Mutations in a minibinder against a Parcubacteria adenylate kinase

The binder covers a surface of helices and loops on adenylate kinase from the Parcubacteria group, where arginines and glutamates mingle with hydrophobic side chains. All structures and binding effects described here are computed, not measured, and may be mistaken.

Target sequence: MRLIIFIGPIGSGKGTQAEVVAKKFGLIHIETSKLLEKKFKTADPSDKKMVEQKALWHAGILNDPSWVTEVLLDEAKKIAGEGKGMALSASPRTLFEAEKEIPVFEETYGRDNIFVFNIALSEAESIKRNSGRRICEKNRHPIPNFPEFKDLKICPEDGSKLITRALDNPETIKIRYQEYLNRTEPILNYLNGRGYNILKINGEQPIEKVSEDILKNFND

Starting 66-residue binder: QARLEEFPDRIVIQAYDEEDGPFYFHTKKEDLKNDPEARKQAEAILEAIADSPPTAEKLKKLLDEQ

In silico complex, binder last:
Amino acid sequence: MRLIIFIGPIGSGKGTQAEVVAKKFGLIHIETSKLLEKKFKTADPSDKKMVEQKALWHAGILNDPSWVTEVLLDEAKKIAGEGKGMALSASPRTLFEAEKEIPVFEETYGRDNIFVFNIALSEAESIKRNSGRRICEKNRHPIPNFPEFKDLKICPEDGSKLITRALDNPETIKIRYQEYLNRTEPILNYLNGRGYNILKINGEQPIEKVSEDILKNFND
Amino acid sequence: QARLEEFPDRIVIQAYDEEDGPFYFHTKKEDLKNDPEARKQAEAILEAIADSPPTAEKLKKLLDEQ
Repeated sequence: MRLIIFIGPIGSGKGTQAEVVAKKFGLIHIETSKLLEKKFKTADPSDKKMVEQKALWHAGILNDPSWVTEVLLDEAKKIAGEGKGMALSASPRTLFEAEKEIPVFEETYGRDNIFVFNIALSEAESIKRNSGRRICEKNRHPIPNFPEFKDLKICPEDGSKLITRALDNPETIKIRYQEYLNRTEPILNYLNGRGYNILKINGEQPIEKVSEDILKNFND
Repeated sequence: QARLEEFPDRIVIQAYDEEDGPFYFHTKKEDLKNDPEARKQAEAILEAIADSPPTAEKLKKLLDEQ
């Protein structure tokens, strides 16, 4: 029963790799926003905190970070109680989250069952990989940001409208990379201080090669 | 899907990336007033969250007040 944590900057592919290992090992891939959406849909109306946080969610206001952390930890306990492992690509994102989450994960899954991957990616490669990319609206097929495609208005695979991800412009990618360095990357020092062997993976490779390097750390 | 919280001295914006998960942008209000680079970054974030109109409107109002 494994808990696998992926830490890496924007464009490192940590979400993709979490999904790969989750499918390979039968783990539950948890992403915090999707977890909250699911919880809000099935919420007990008598749960005052849940109702309050649902209202904030719909009003475009930040949810309480401590409450979000507790929702994640409660879900982790439920998954472990079902005898299932978990893959995380969006938490912990800050030292505050790590200090709250890691001790509970150790108690819930056991320290020897927790694996931490650092998917390394330079800022330059992050910008190159993600800038100007368009995707199709229906199936999110990527369309490369090259001159010969600049006038393309529909996906050649499914005919749906092409959209840009507003977060993929170069200036925003730089901001996101800096926030990773300032707030997320320090988690690696915290985990080293707790005795974890951080498994550093070169993220500047094709998705399949990154997956191969990750999977080499398991004997399954 | 973007979210914003205003504090007395700063703002925090969460935006969502399907592959990489939530992203946070933190900026001090003092910096928005006094640091052209911080303001440029906040304006880039404003463009990036245009698909979240309630949050984009809040950020735009805050930027106009500085």

Each step mutates the incumbent, the best binder so far.

The first step, Y to Q at loop position 16 and H to R at strand position 26, is predicted to be advantageous, and both are kept. Q16 hydrogen-bonds to target S33, where tyrosine bonded to target E31. R26 trades histidine's hydrogen bonds to target E179 and R183 for a salt bridge with E179, which may outweigh the like charge of R183.

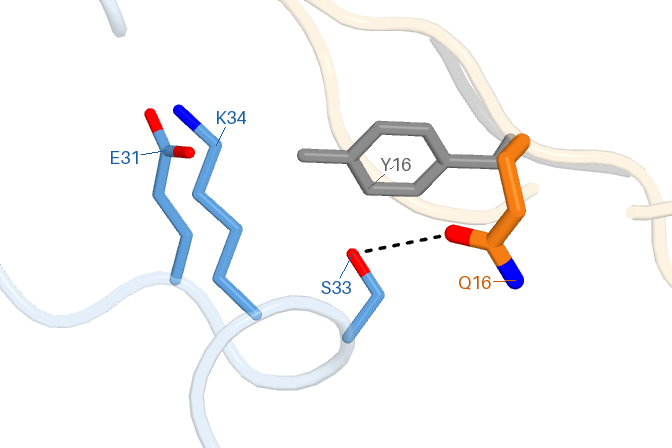
Y to Q at position 16 near target E31, S33 and K34, with the old side chain gray, the new orange and the target blue. Dashes in these pictures mark polar contacts in a single prediction; the text goes by what most predictions agree on, which may be fewer bonds.

E to G at position 19, F to K at 23 and F to N at 25 are together predicted to be severely damaging. No reliable binding mode emerges. The mutations remove a loop salt bridge to target R133 and the strand's aromatic packing against target L167, T172, I175 and R176, losses that cannot be separated here.

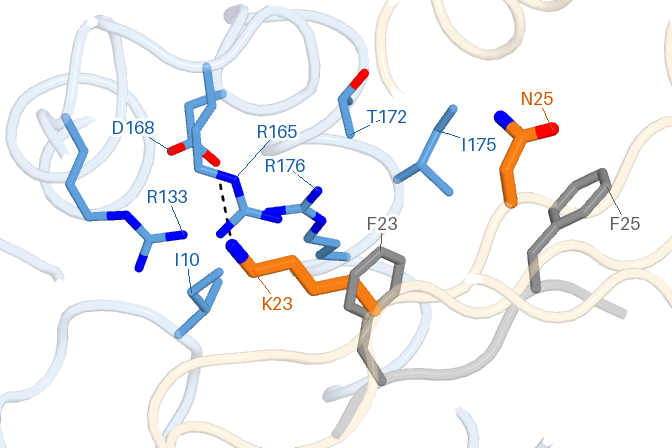
F to K at position 23 and F to N at 25, near target T172, I175 and R176.

Heavy damage is predicted for P to S at position 22, F to L at 23 and E to K at 47. The binder's placement becomes uncertain. Binder P22 had a backbone hydrogen bond to target R93, and helical E47 was peripheral. Leucine, though hydrophobic, may not replace the broad ring of F23.

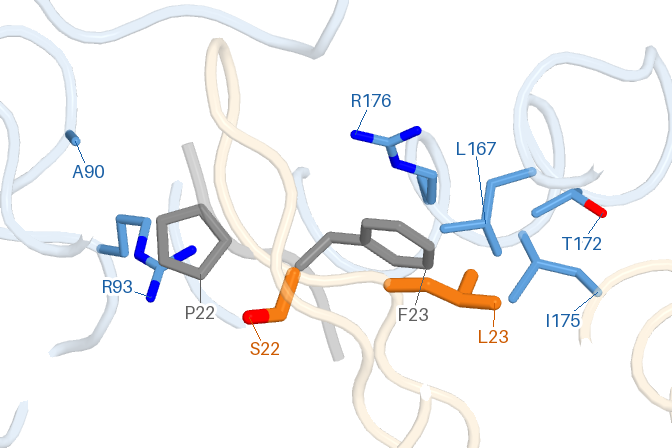
F to L at position 23 and P to S at 22, near target R93, L167 and R176.

P to Q at position 22 with Y to N at 24 is predicted to be tolerated, without gain, so the incumbent stays. Position 22 exchanges its backbone bond to target R93 for packing on target L62, while N24 hydrogen-bonds to target E179, which tyrosine only grazed. These changes may offset each other.

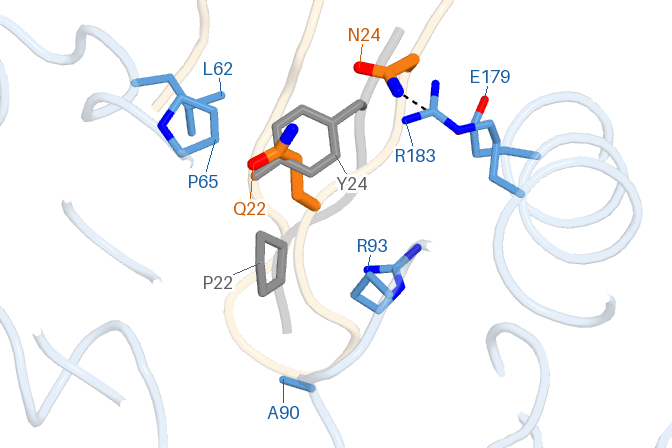
Y to N at position 24 and P to Q at 22, near target L62, R93 and E179.

Combining F to I at position 23, F to Y at 25 and K to T at 58 is predicted to be very damaging. The complex cannot be modelled with confidence. Binder K58 had no stable contact, so suspicion falls on the two phenylalanines, which packed against the target around L167, I175 and R176.

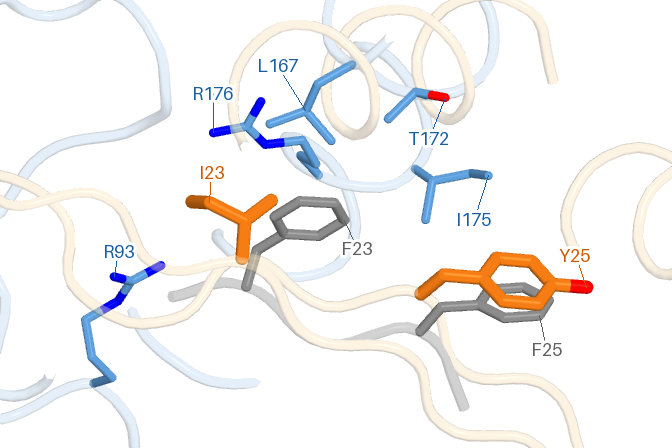
F to I at position 23 and F to Y at 25, overlaid on the earlier pose near target I175 and R176.

A to Y at position 2, R to L at 3 and K to M at 58 are predicted to be damaging. No dependable pose is found. Binder R3, on the first strand, lay against target W57, G60, I61 and L62 and hydrogen-bonded to the W57 backbone, which a leucine side chain cannot do.

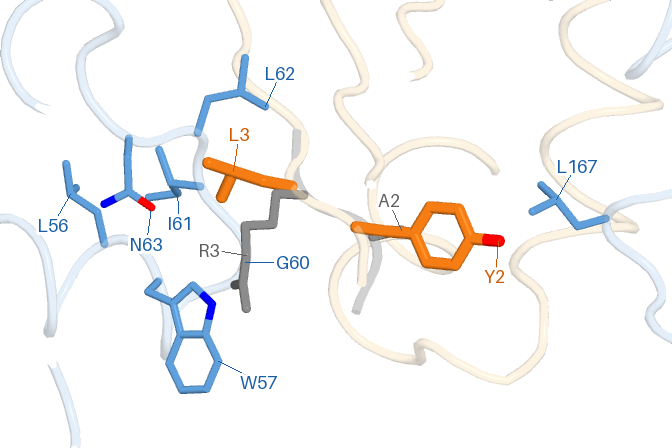
R to L at position 3 and A to Y at 2, overlaid on the earlier pose near target W57, G60 and I61.

On its own, E to G at strand position 5 is predicted to be advantageous and joins the incumbent. Most packing on target L62 disappears, but binder D20 gains a backbone hydrogen bond with target K14, and binder T55 bonds to the backbone of target G60. Removing a charge beside leucine may let the binder settle differently.

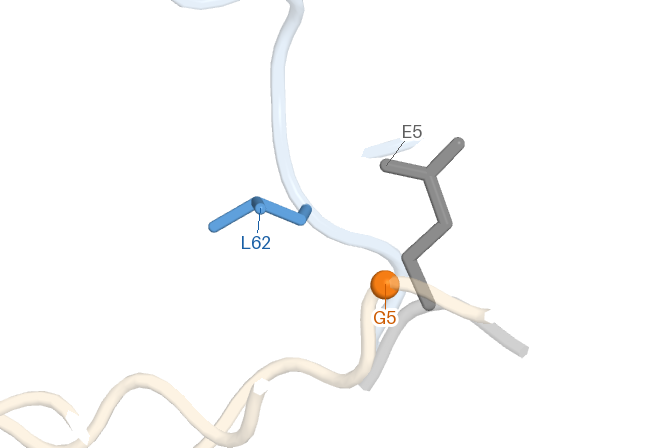
E to G at position 5, beside target L62.

The prediction for A to L at position 2, Q to R at 14 and G to F at 21 is strongly damaging. The variant has no trustworthy placement. Binder Q14 rested on target L62, while G21 skimmed target E31, A90 and R93, where a phenyl ring may lack room.

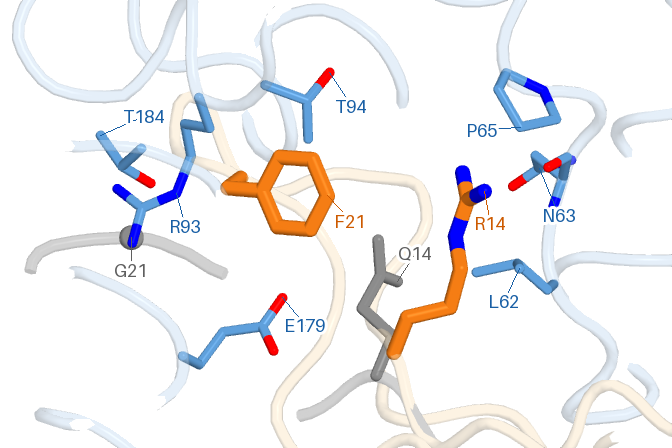
G to F at position 21 and Q to R at 14, overlaid on the earlier pose near target L62 and R93.

Q to G at position 1, E to L at 19 and P to N at 22 are predicted to be advantageous, and all carry forward. In the loop, L19 replaces a hydrogen bond to target T16 with packing on target R133, P142 and R165; arginine's aliphatic stem can suit leucine. N22 keeps the backbone bond to target R93 and adds a hydrogen bond to target S33. G1 makes no lasting contact.

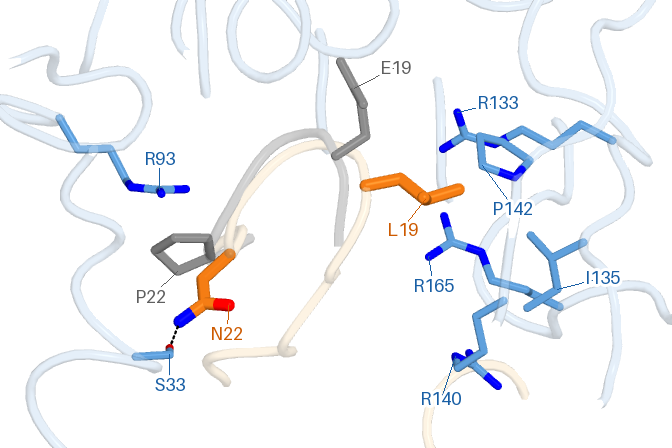
E to L at position 19 and P to N at 22, near target S33, R93, R133 and P142.

An advantage is predicted for Q to N at position 14, A to V at 15 and D to S at 35, giving a new incumbent. N14 loosens contact with target L62, V15 brushes target L167 as alanine did, and position 35 remains off the interface. Binder E18 gains packing on target R140, but the contacts do not clearly explain the result.

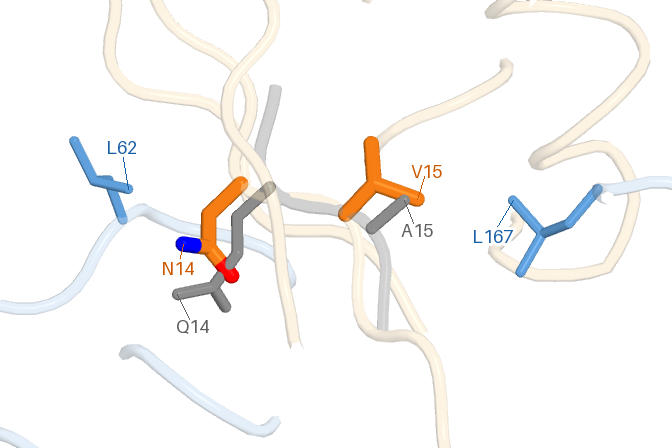
Q to N at position 14 and A to V at 15, near target L62 and L167.

I to T at position 45, in the second helix, is predicted to be severely damaging. Isoleucine packed against target I175, which the smaller, polar threonine hardly reaches. Because the mutation stands alone, it points directly to the value of this hydrophobic contact.

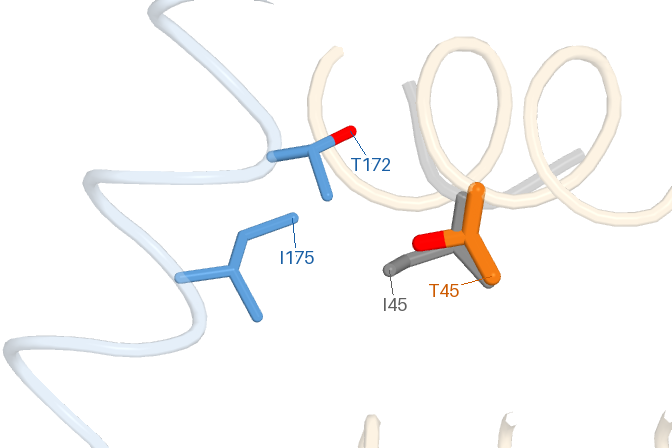
I to T at position 45, near target T172 and I175.

R to H at position 3, D to M at 17 and F to I at 23 are predicted to be highly damaging. H3 preserves arginine's contacts. M17, however, forfeits salt bridges with target R165 and R176, and I23 retains target R176 but loses L167 and T172. Lost charge pairing and reduced packing are both plausible causes.

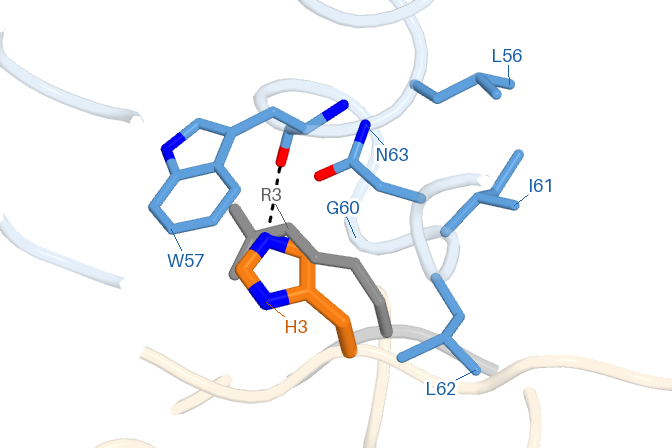
R to H at position 3, near target W57, G60 and I61.

Substantial damage is predicted from D to M at position 20, R to Q at 26 and A to Q at 44. M20 packs more widely but gives up a salt bridge to target R133 and a backbone bond to target R93. Q26 loses the salt bridge to target E179, while position 44 still meets target E171. Added packing apparently fails to repay the lost polar contacts.

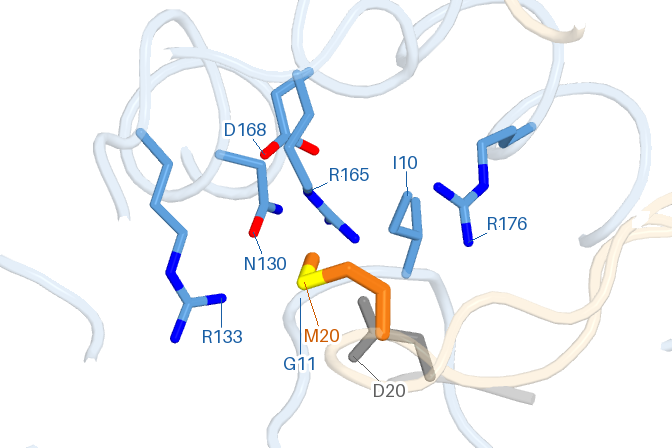
D to M at position 20, near target I10, N130, R133 and R176.

L to A at position 19, F to S at 23 and F to M at 25 are predicted to be very damaging. A19 bonds backbone to backbone with target G15 but abandons leucine's packing. S23 offers a hydrogen bond to target R176 in place of the ring's contacts. M25 packs on target T172, I175 and R176, seemingly without compensating.

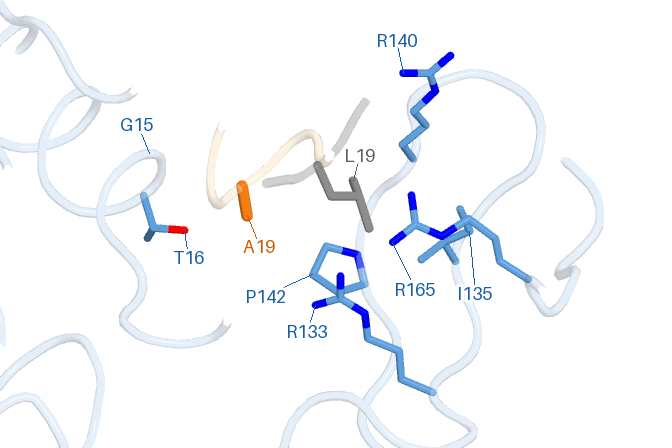
L to A at position 19, near target G15, R133, P142 and R165.

Q to Y at position 16, N to Q at 22 and Y to F at 24 are predicted to be damaging. In the incumbent, Q16 hydrogen-bonds to target E37 and packs on target S33 and W57; tyrosine keeps only S33. Q22 and F24 pack on target R93, but position 22 loses its backbone bond there. Since Q22 was tolerated in another combination, position 16 may matter more.

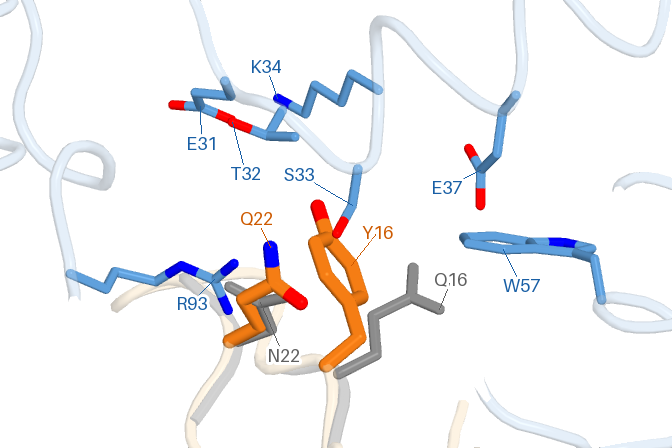
Q to Y at position 16 and N to Q at 22, near target S33, E37, W57 and R93.

A to Q at loop position 50 is predicted to be neutral and is not retained. Neither side chain engages the target consistently, which probably explains the indifference.

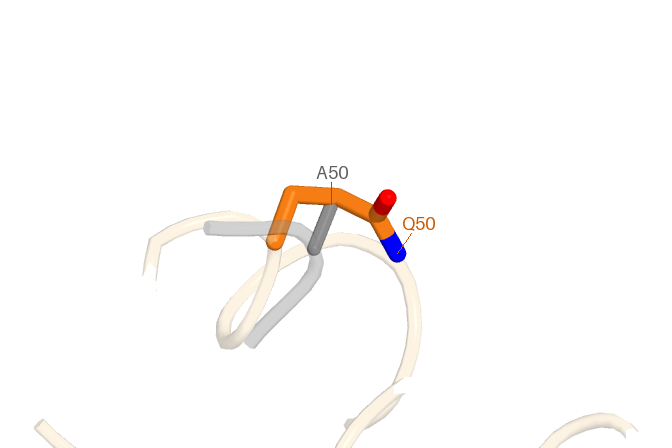
A to Q at position 50, with no target residue close enough to draw.

For G to I at position 5, L to W at 19 and K to Y at 40, the predicted effect is severely damaging. No credible complex results. The mutations add bulk beside target L62 and P142 and remove the salt bridge from binder K40 to target E171; crowding or the lost charge could be responsible.

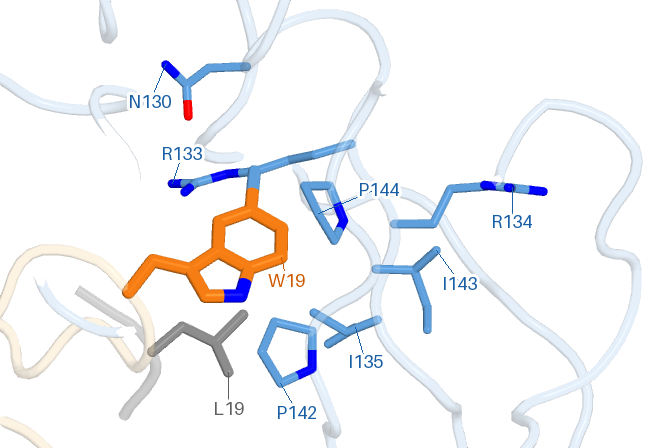
L to W at position 19, near target R133, I135 and P142.

The best design is the incumbent formed by the mutations at positions 14, 15 and 35. It also carries G1, G5, Q16, L19, N22 and R26, and is predicted to bind far better than the start, with a confidently modelled interface.

Final sequence: GARLGEFPDRIVINVQDELDGNFYFRTKKEDLKNSPEARKQAEAILEAIADSPPTAEKLKKLLDEQ

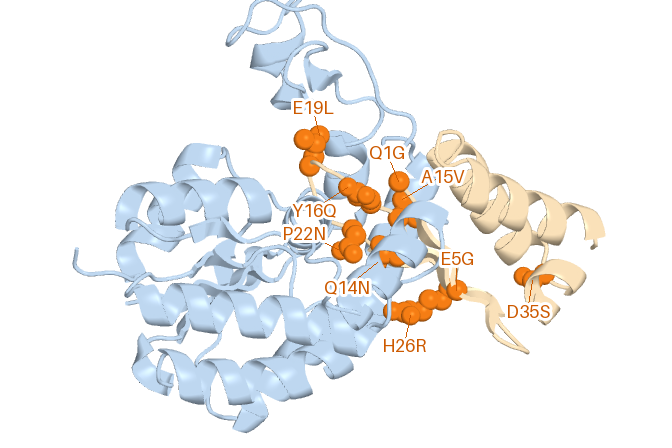
The final complex, with the target pale blue, the binder pale orange and side chains that differ from the start as orange spheres.

The predictions favor a hydrophobic side chain at binder position 45, against target I175, and glycine over glutamate at 5, beside target L62; single mutations support both. Evidence from combined mutations favors phenylalanine at 23 against target L167, T172 and R176, and a medium-sized hydrophobe at 19 against target R133, P142 and R165. It also favors acids at 17 and 20 facing the target's arginines, bases at 26 and 40 facing target E179 and E171, and glutamine at 16 near target E37. Binder R3 and L4 hold the target's W57 to L62 segment through hydrogen bonds to its backbone. The changes to avoid, on these predictions, are shrinking I45, replacing F23, neutralizing the paired charges and placing bulky side chains at 5, 19 or 21.